# Reading a minibinder's interface with a DUF2087 protein

The target is a DUF2087 domain-containing protein from Hyphomicrobiales: MSALIEPRQLARVARCFDAKGRLQRWPSKRSDQLLVLWVVWWQLPGDRQMSEMDVSGLLKGWHDYEDYALLRRELVDLDLLRRTPDGRVYIKINQNMPEDAKQLAEMFG

The starting design is an 89-residue minibinder: SDEESKLLRVKQGAKAVRVAMGLGQEYAAAFMHEYLKKNGKEELLKKLEAVKDDADKLAEFIAEQVQSGEIDPEKLIEDARKWVIENLQ

Structure prediction before any mutation:
Amino acid sequence: MSALIEPRQLARVARCFDAKGRLQRWPSKRSDQLLVLWVVWWQLPGDRQMSEMDVSGLLKGWHDYEDYALLRRELVDLDLLRRTPDGRVYIKINQNMPEDAKQLAEMFG
Amino acid sequence: SDEESKLLRVKQGAKAVRVAMGLGQEYAAAFMHEYLKKNGKEELLKKLEAVKDDADKLAEFIAEQVQSGEIDPEKLIEDARKWVIENLQ
């Protein structure tokens, strides 16, 4: 499988971001959602513990409350963020970013 | 410091090359042609034409222009984003 994003998928996912690299909408296709989540993960600081409010503040660039709560939950479910059982501390998990996700993140990050 | 600035420039140039070439050779060449025209770099179009069909040479061409200062790597990346939105379906 090629490491490059198929052009039609690239166009769909690119429209989810603004020119400054902020996510402005959540795509409907799961394959697109996964790429979005990798880009969001890439943008998160990797050198500190974060509260739920810190994570929400970083994700809050989107206008729909459910979208940032969804993003936070998705990132935890995919082991891109770790949350303590009490929900007080979040830490970005280092993961091997796929090459297609890296291409997108370098474009929009 | 001068050394830190040079390292940042090298990193940004490498990123810009990866972004452009990540479109694939044919789309990278098309994007570069439009970029050079829009930015008044018509003198570079002949060089582009000479290398556009060889991915390694095209990547080297872009890297050389970033290194020489003819291409701003941050603007190239921004324009690649816009080009994808405008030209891919």

The site joins two stretches of the target. One supplies helical P7, L10, A11 and A14 and a loop from F17 to G21; the other supplies helical Q103, E106, M107 and F108. Every replacement is made in the binder, on the running best. All structures and effects on binding are computational judgements, not measurements.

## Round 1

We begin with I to F at position 85, in helix 5, where isoleucine rests against target A14. Is this affinity-enhancing, affinity-reducing or neutral?

Result: Strongly affinity-reducing, by prediction. No reliable complex emerges, perhaps because the rigid ring needs more room than the target's helix allows. The starting design stays.

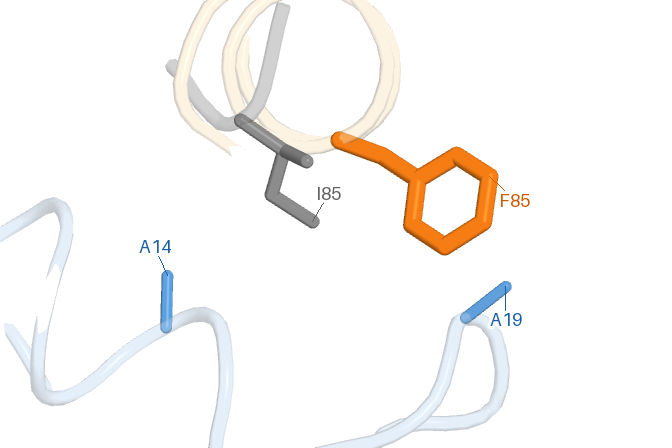
I to F at position 85 near target A14 and A19, with the old side chain gray, the new one orange and target residues blue. These views use one predicted model apiece and draw its polar contacts as dashes; a bond that most other predictions lack is treated as absent in the text.

## Round 2

Next come Y to E at position 27 and R to V at position 81. Y27, in helix 2, touches target P7. R81, in helix 5, hydrogen-bonds to the backbone of target A19 and M107 and lies against both and F108. Is this variant a poorer binder than the running best?

Result: Yes, it is predicted to be far poorer, and its placement is uncertain. Valine cannot make arginine's side-chain hydrogen bonds, and glutamate lacks tyrosine's ring. Either could matter, and neither is kept.

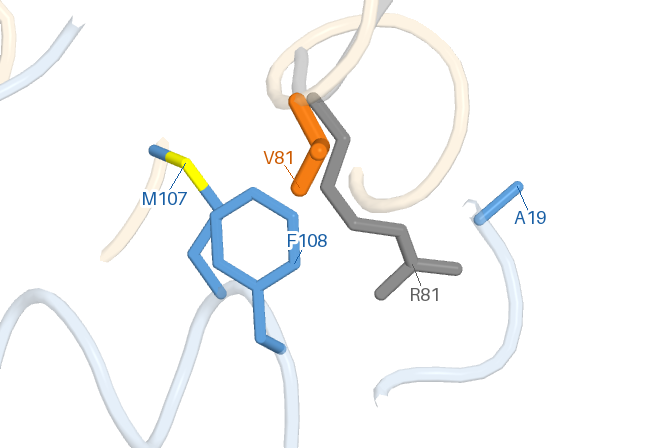
R to V at position 81, laid onto the earlier pose, near target A19, M107 and F108.

## Round 3

Take V to I at position 19, where helix 1 meets target E106 and M107. In short, what is the expected effect?

Result: It is expected to diminish binding, so valine stays. Isoleucine touches the same residues, leaving the loss unexplained by contacts; its extra carbon may crowd a snug fit.

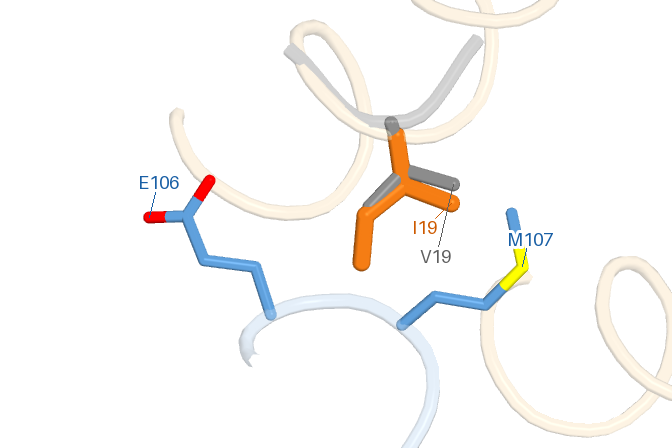
V to I at position 19, beside target E106 and M107.

## Round 4

Now try Q to K at position 67, in helix 4, which has no consistent contact with the target. Does the variant gain or lose affinity?

Result: It gains predicted affinity and becomes the running best. Lysine makes no lasting contact either, so the interface offers no direct explanation.

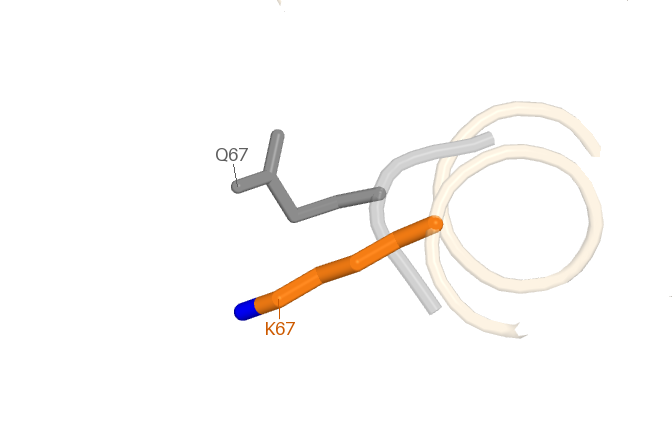
Q to K at position 67, with no target residue close enough to draw.

## Round 5

Consider L to K at position 23 with R to A at position 81. L23, in helix 1, grazes target L10 and M107. R81 keeps its backbone bonds and now also touches target K20 and G21. Good idea or bad for binding?

Result: Bad, in the prediction: binding drops sharply and no dependable pose remains. The pair puts a charge beside nonpolar residues and removes arginine's bonds, and we cannot separate these effects. Both are discarded.

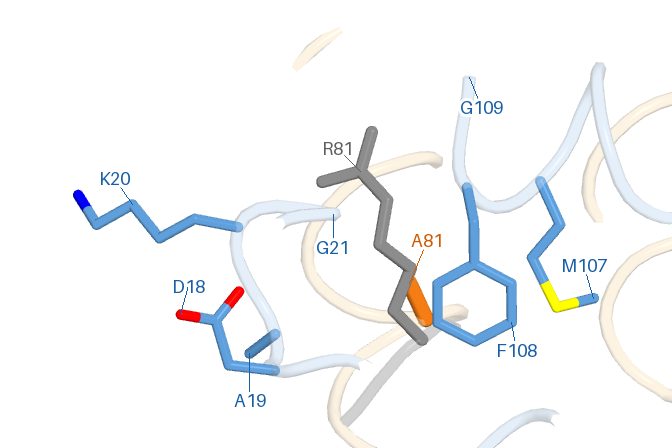
R to A at position 81, laid onto the earlier pose, near target A19, M107 and F108.

## Round 6

Here we make K to R at position 15 and V to T at position 84. K15, in helix 1, leans on target E106; V84, in helix 5, meets target L10 and M107. Enhancing, reducing or neutral?

Result: Affinity-enhancing, as computed, and both are carried forward. R15 adds hydrogen bonds to the backbone of target E106 and G109, while T84 keeps valine's contacts. Binder E78 also gains contact with target A19 and a salt bridge to K20. Arginine's several hydrogen-bond donors are a plausible cause, though the replacements arrive together.

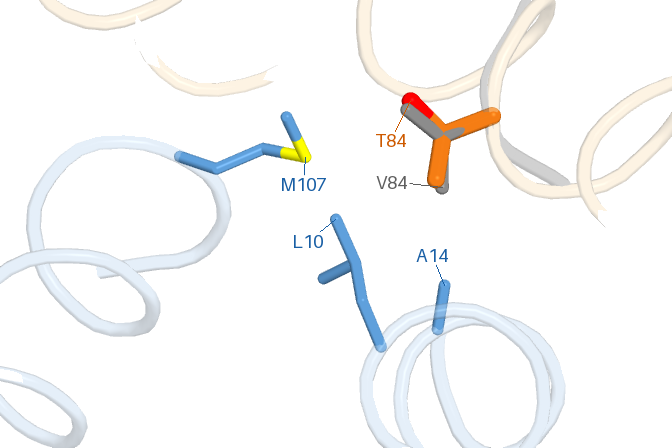
V to T at position 84, near target L10, A14 and M107.

## Round 7

Now pair E to I at position 78 with T to V at position 84, both in helix 5. E78 touches target A19 and pairs with K20; T84 sits on target L10 and M107. Is this a poorer binder?

Result: No, it is predicted to be about equivalent, and the running best stands. I78 only brushes A19, while V84 matches threonine's contacts. Unless the effects cancel, neither the salt bridge nor the hydroxyl contributes much.

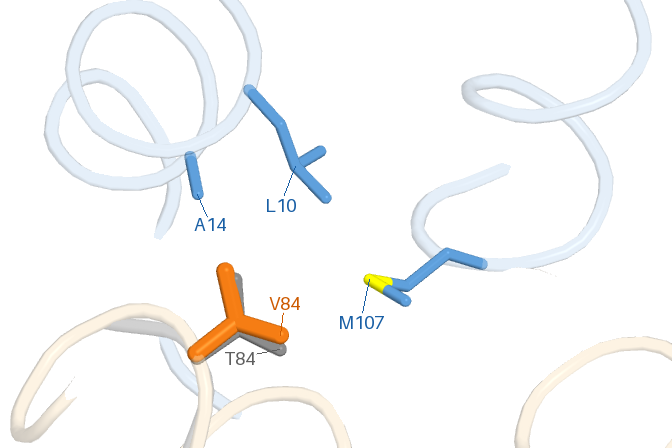
T to V at position 84, near target L10, A14 and M107.

## Round 8

This time R to A at position 81 comes alone. The arginine bonds to the backbone of target A19 and M107. What effect should we expect?

Result: It is expected to diminish binding greatly, with no convincing complex, so R81 stays. This replacement alone suffices for a loss like that of round 5. Arginine probably anchors the binder by bridging both stretches of the site.

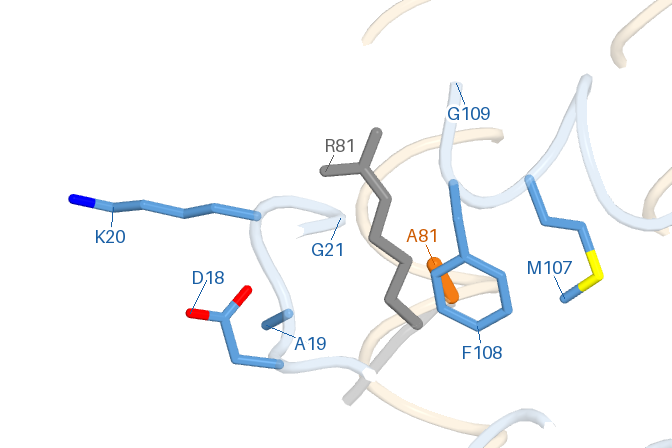
R to A at position 81, near target A19, K20, G21, M107 and F108.

## Round 9

Next are R to K at position 15 and L to I at position 23. R15 bonds to the backbone of target E106 and G109; L23 lightly touches target L10 and M107. Is affinity gained or lost?

Result: Much predicted affinity is lost, and neither is kept. K15 still touches E106 but loses the bonds, and I23 grazes only M107. Binder E78 stops packing against the target's loop, and binder L88 leaves target P7. This fits a useful role for R15, but isoleucine's branching near the backbone may also hurt.

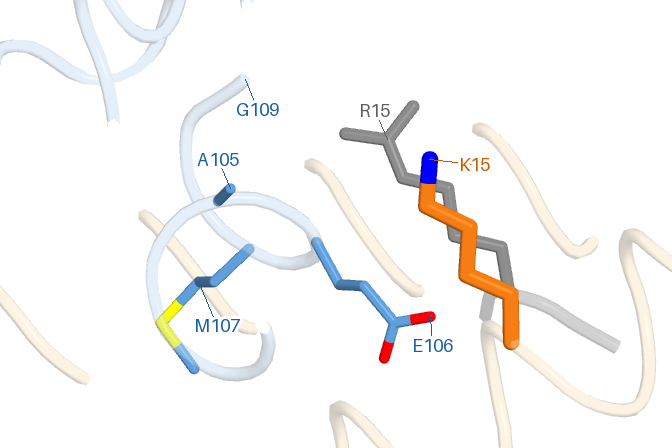
R to K at position 15, near target E106, M107 and G109.

## Round 10

Try L to M at position 23 with R to N at position 81. L23 skims target L10 and M107, and R81 links target A19 and M107. Good idea or bad?

Result: Bad; modelled binding falls steeply, the pose is unreliable, and both are dropped. Asparagine can donate hydrogen bonds but is probably too short to span the gap. Methionine's own effect is unknown.

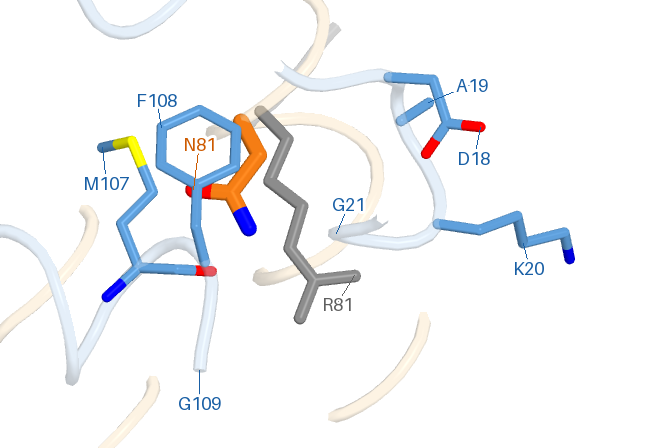
R to N at position 81, laid onto the earlier pose, near target A19, M107 and F108.

## Round 11

Consider E to W at position 78, where glutamate touches target A19 and forms a salt bridge with K20. Enhancing, reducing or neutral?

Result: Roughly affinity-neutral, by prediction, so E78 remains. Tryptophan lies against both residues without the charge pair. Tolerance of so large a ring suggests open space here.

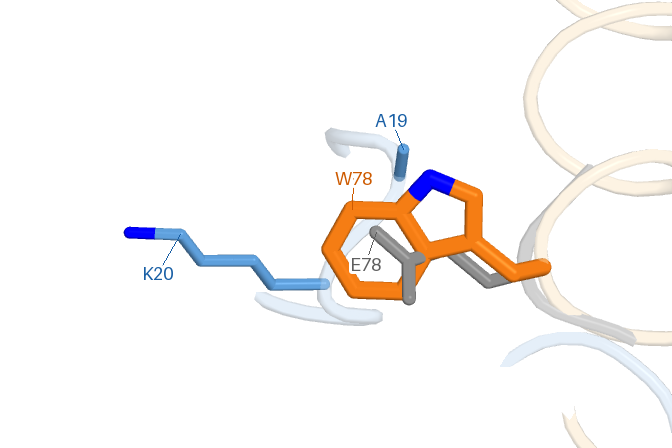
E to W at position 78, beside target A19 and K20.

## Round 12

Now combine E to V at position 78 with T to V at position 84. E78 meets target A19 and K20, and T84 meets target L10 and M107. Is this poorer than the running best?

Result: No, it is a comparable binder as modelled, and nothing is adopted. V78 hardly reaches A19, and V84 preserves the packing. Again the salt bridge looks dispensable.

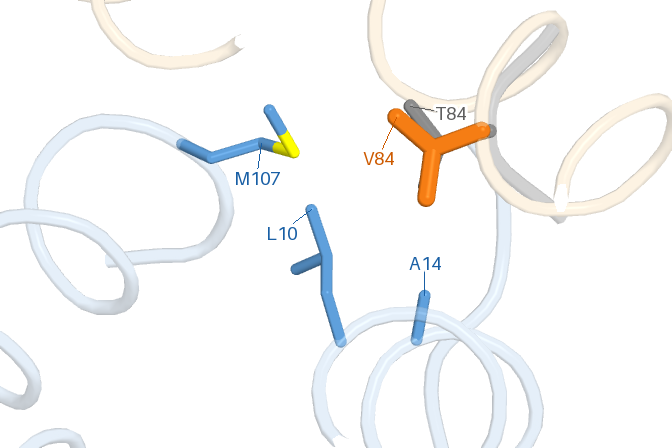
T to V at position 84, with target L10, A14 and M107.

## Round 13

Take R to K at position 81, the side chain bonded to the backbone of target A19 and M107. Briefly, what is the expected effect?

Result: It is expected to diminish binding severely, so arginine stays. Lysine touches target M107 and F108 but loses both bonds and contact with target A19 to G21. Binder G22 also loses its backbone hydrogen bond to target Q103. Positive charge alone seems insufficient; arginine's broad, forked tip probably provides the geometry.

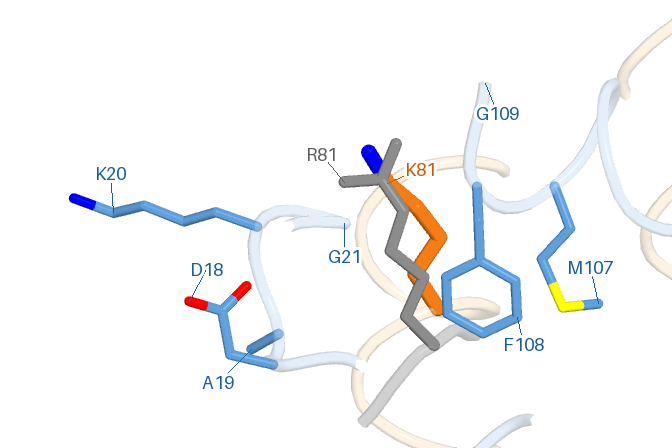
R to K at position 81, near target A19, M107 and F108.

## Round 14

Next is R to E at position 81, where arginine lies between the target's A19 loop and M107. Does affinity rise or fall?

Result: Predicted affinity falls heavily, with no trustworthy pose, and R81 is retained. Glutamate cannot donate hydrogen bonds, and its negative charge would likely face backbone carbonyl oxygens unfavorably.

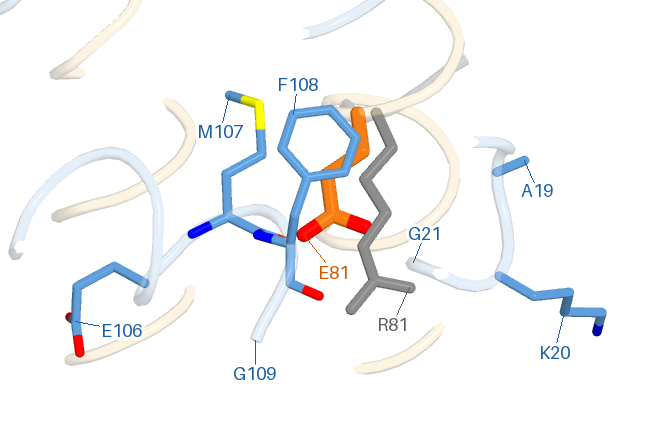
R to E at position 81, laid onto the earlier pose, near target A19, M107 and F108.

## Round 15

Try E to K at position 70, a loop residue with no persistent target contact. Good idea or bad?

Result: Neither, really; computed binding holds steady and E70 stays. Lysine also makes no regular contact. Given round 4, adding positive charge away from the interface is no general recipe.

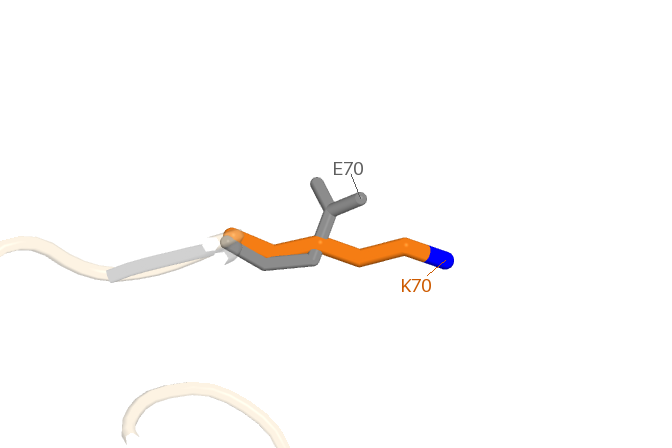
E to K at position 70, with no target residue close enough to draw.

## Round 16

Consider R to Y at position 18, in helix 1, where arginine forms a salt bridge with target E106. Enhancing, reducing or neutral?

Result: Strongly affinity-reducing, as predicted, so R18 stays. Tyrosine touches target L4, K102, Q103 and E106 and hydrogen-bonds to E99. Binder R15 takes over the salt bridge but loses its bond to target G109. The wider contact apparently cannot repay disturbing the arginines around E106.

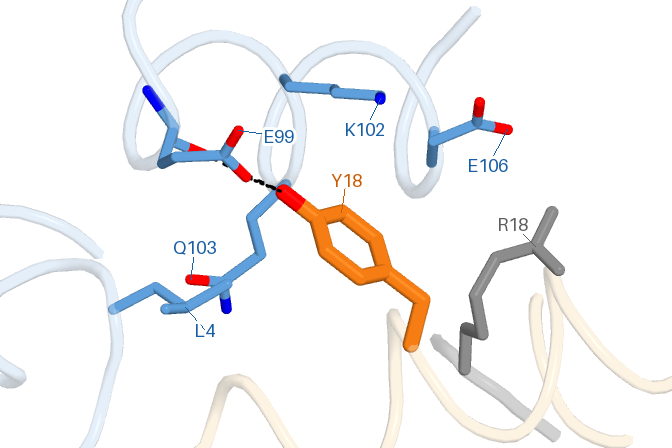
R to Y at position 18, near target L4, E99, K102, Q103 and E106.

## What this target wants

The overall best is the design from round 6: SDEESKLLRVKQGARAVRVAMGLGQEYAAAFMHEYLKKNGKEELLKKLEAVKDDADKLAEFIAEQVKSGEIDPEKLIEDARKWTIENLQ

It carries K to R at position 15, Q to K at position 67 and V to T at position 84. Its interface is modelled with confidence, and its predicted binding is far better than the starting design's.

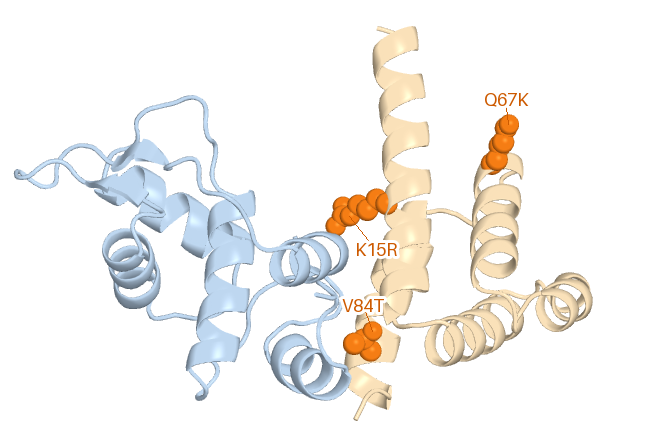
The final complex, with the target pale blue, the binder pale orange and side chains that differ from the start as orange spheres.

The predictions favor arginine at binder position 81, bonding to the backbone of target A19 and M107. They also favor R18 paired with target E106 and, less certainly, R15 reaching the backbone of target E106 and G109.

Around these, they favor compact packing: valine at position 19 against target M107, valine or threonine at 84 against target L10 and M107, and isoleucine at 85 against target A14. Position 78 accepts varied side chains, position 70 accepts either charge, and lysine at 67 helps for unexplained reasons.

They argue against replacing R81, even with lysine, putting tyrosine at 18, or enlarging positions 19 and 85. L23 and Y27 are safest left alone, though neither is tested by itself.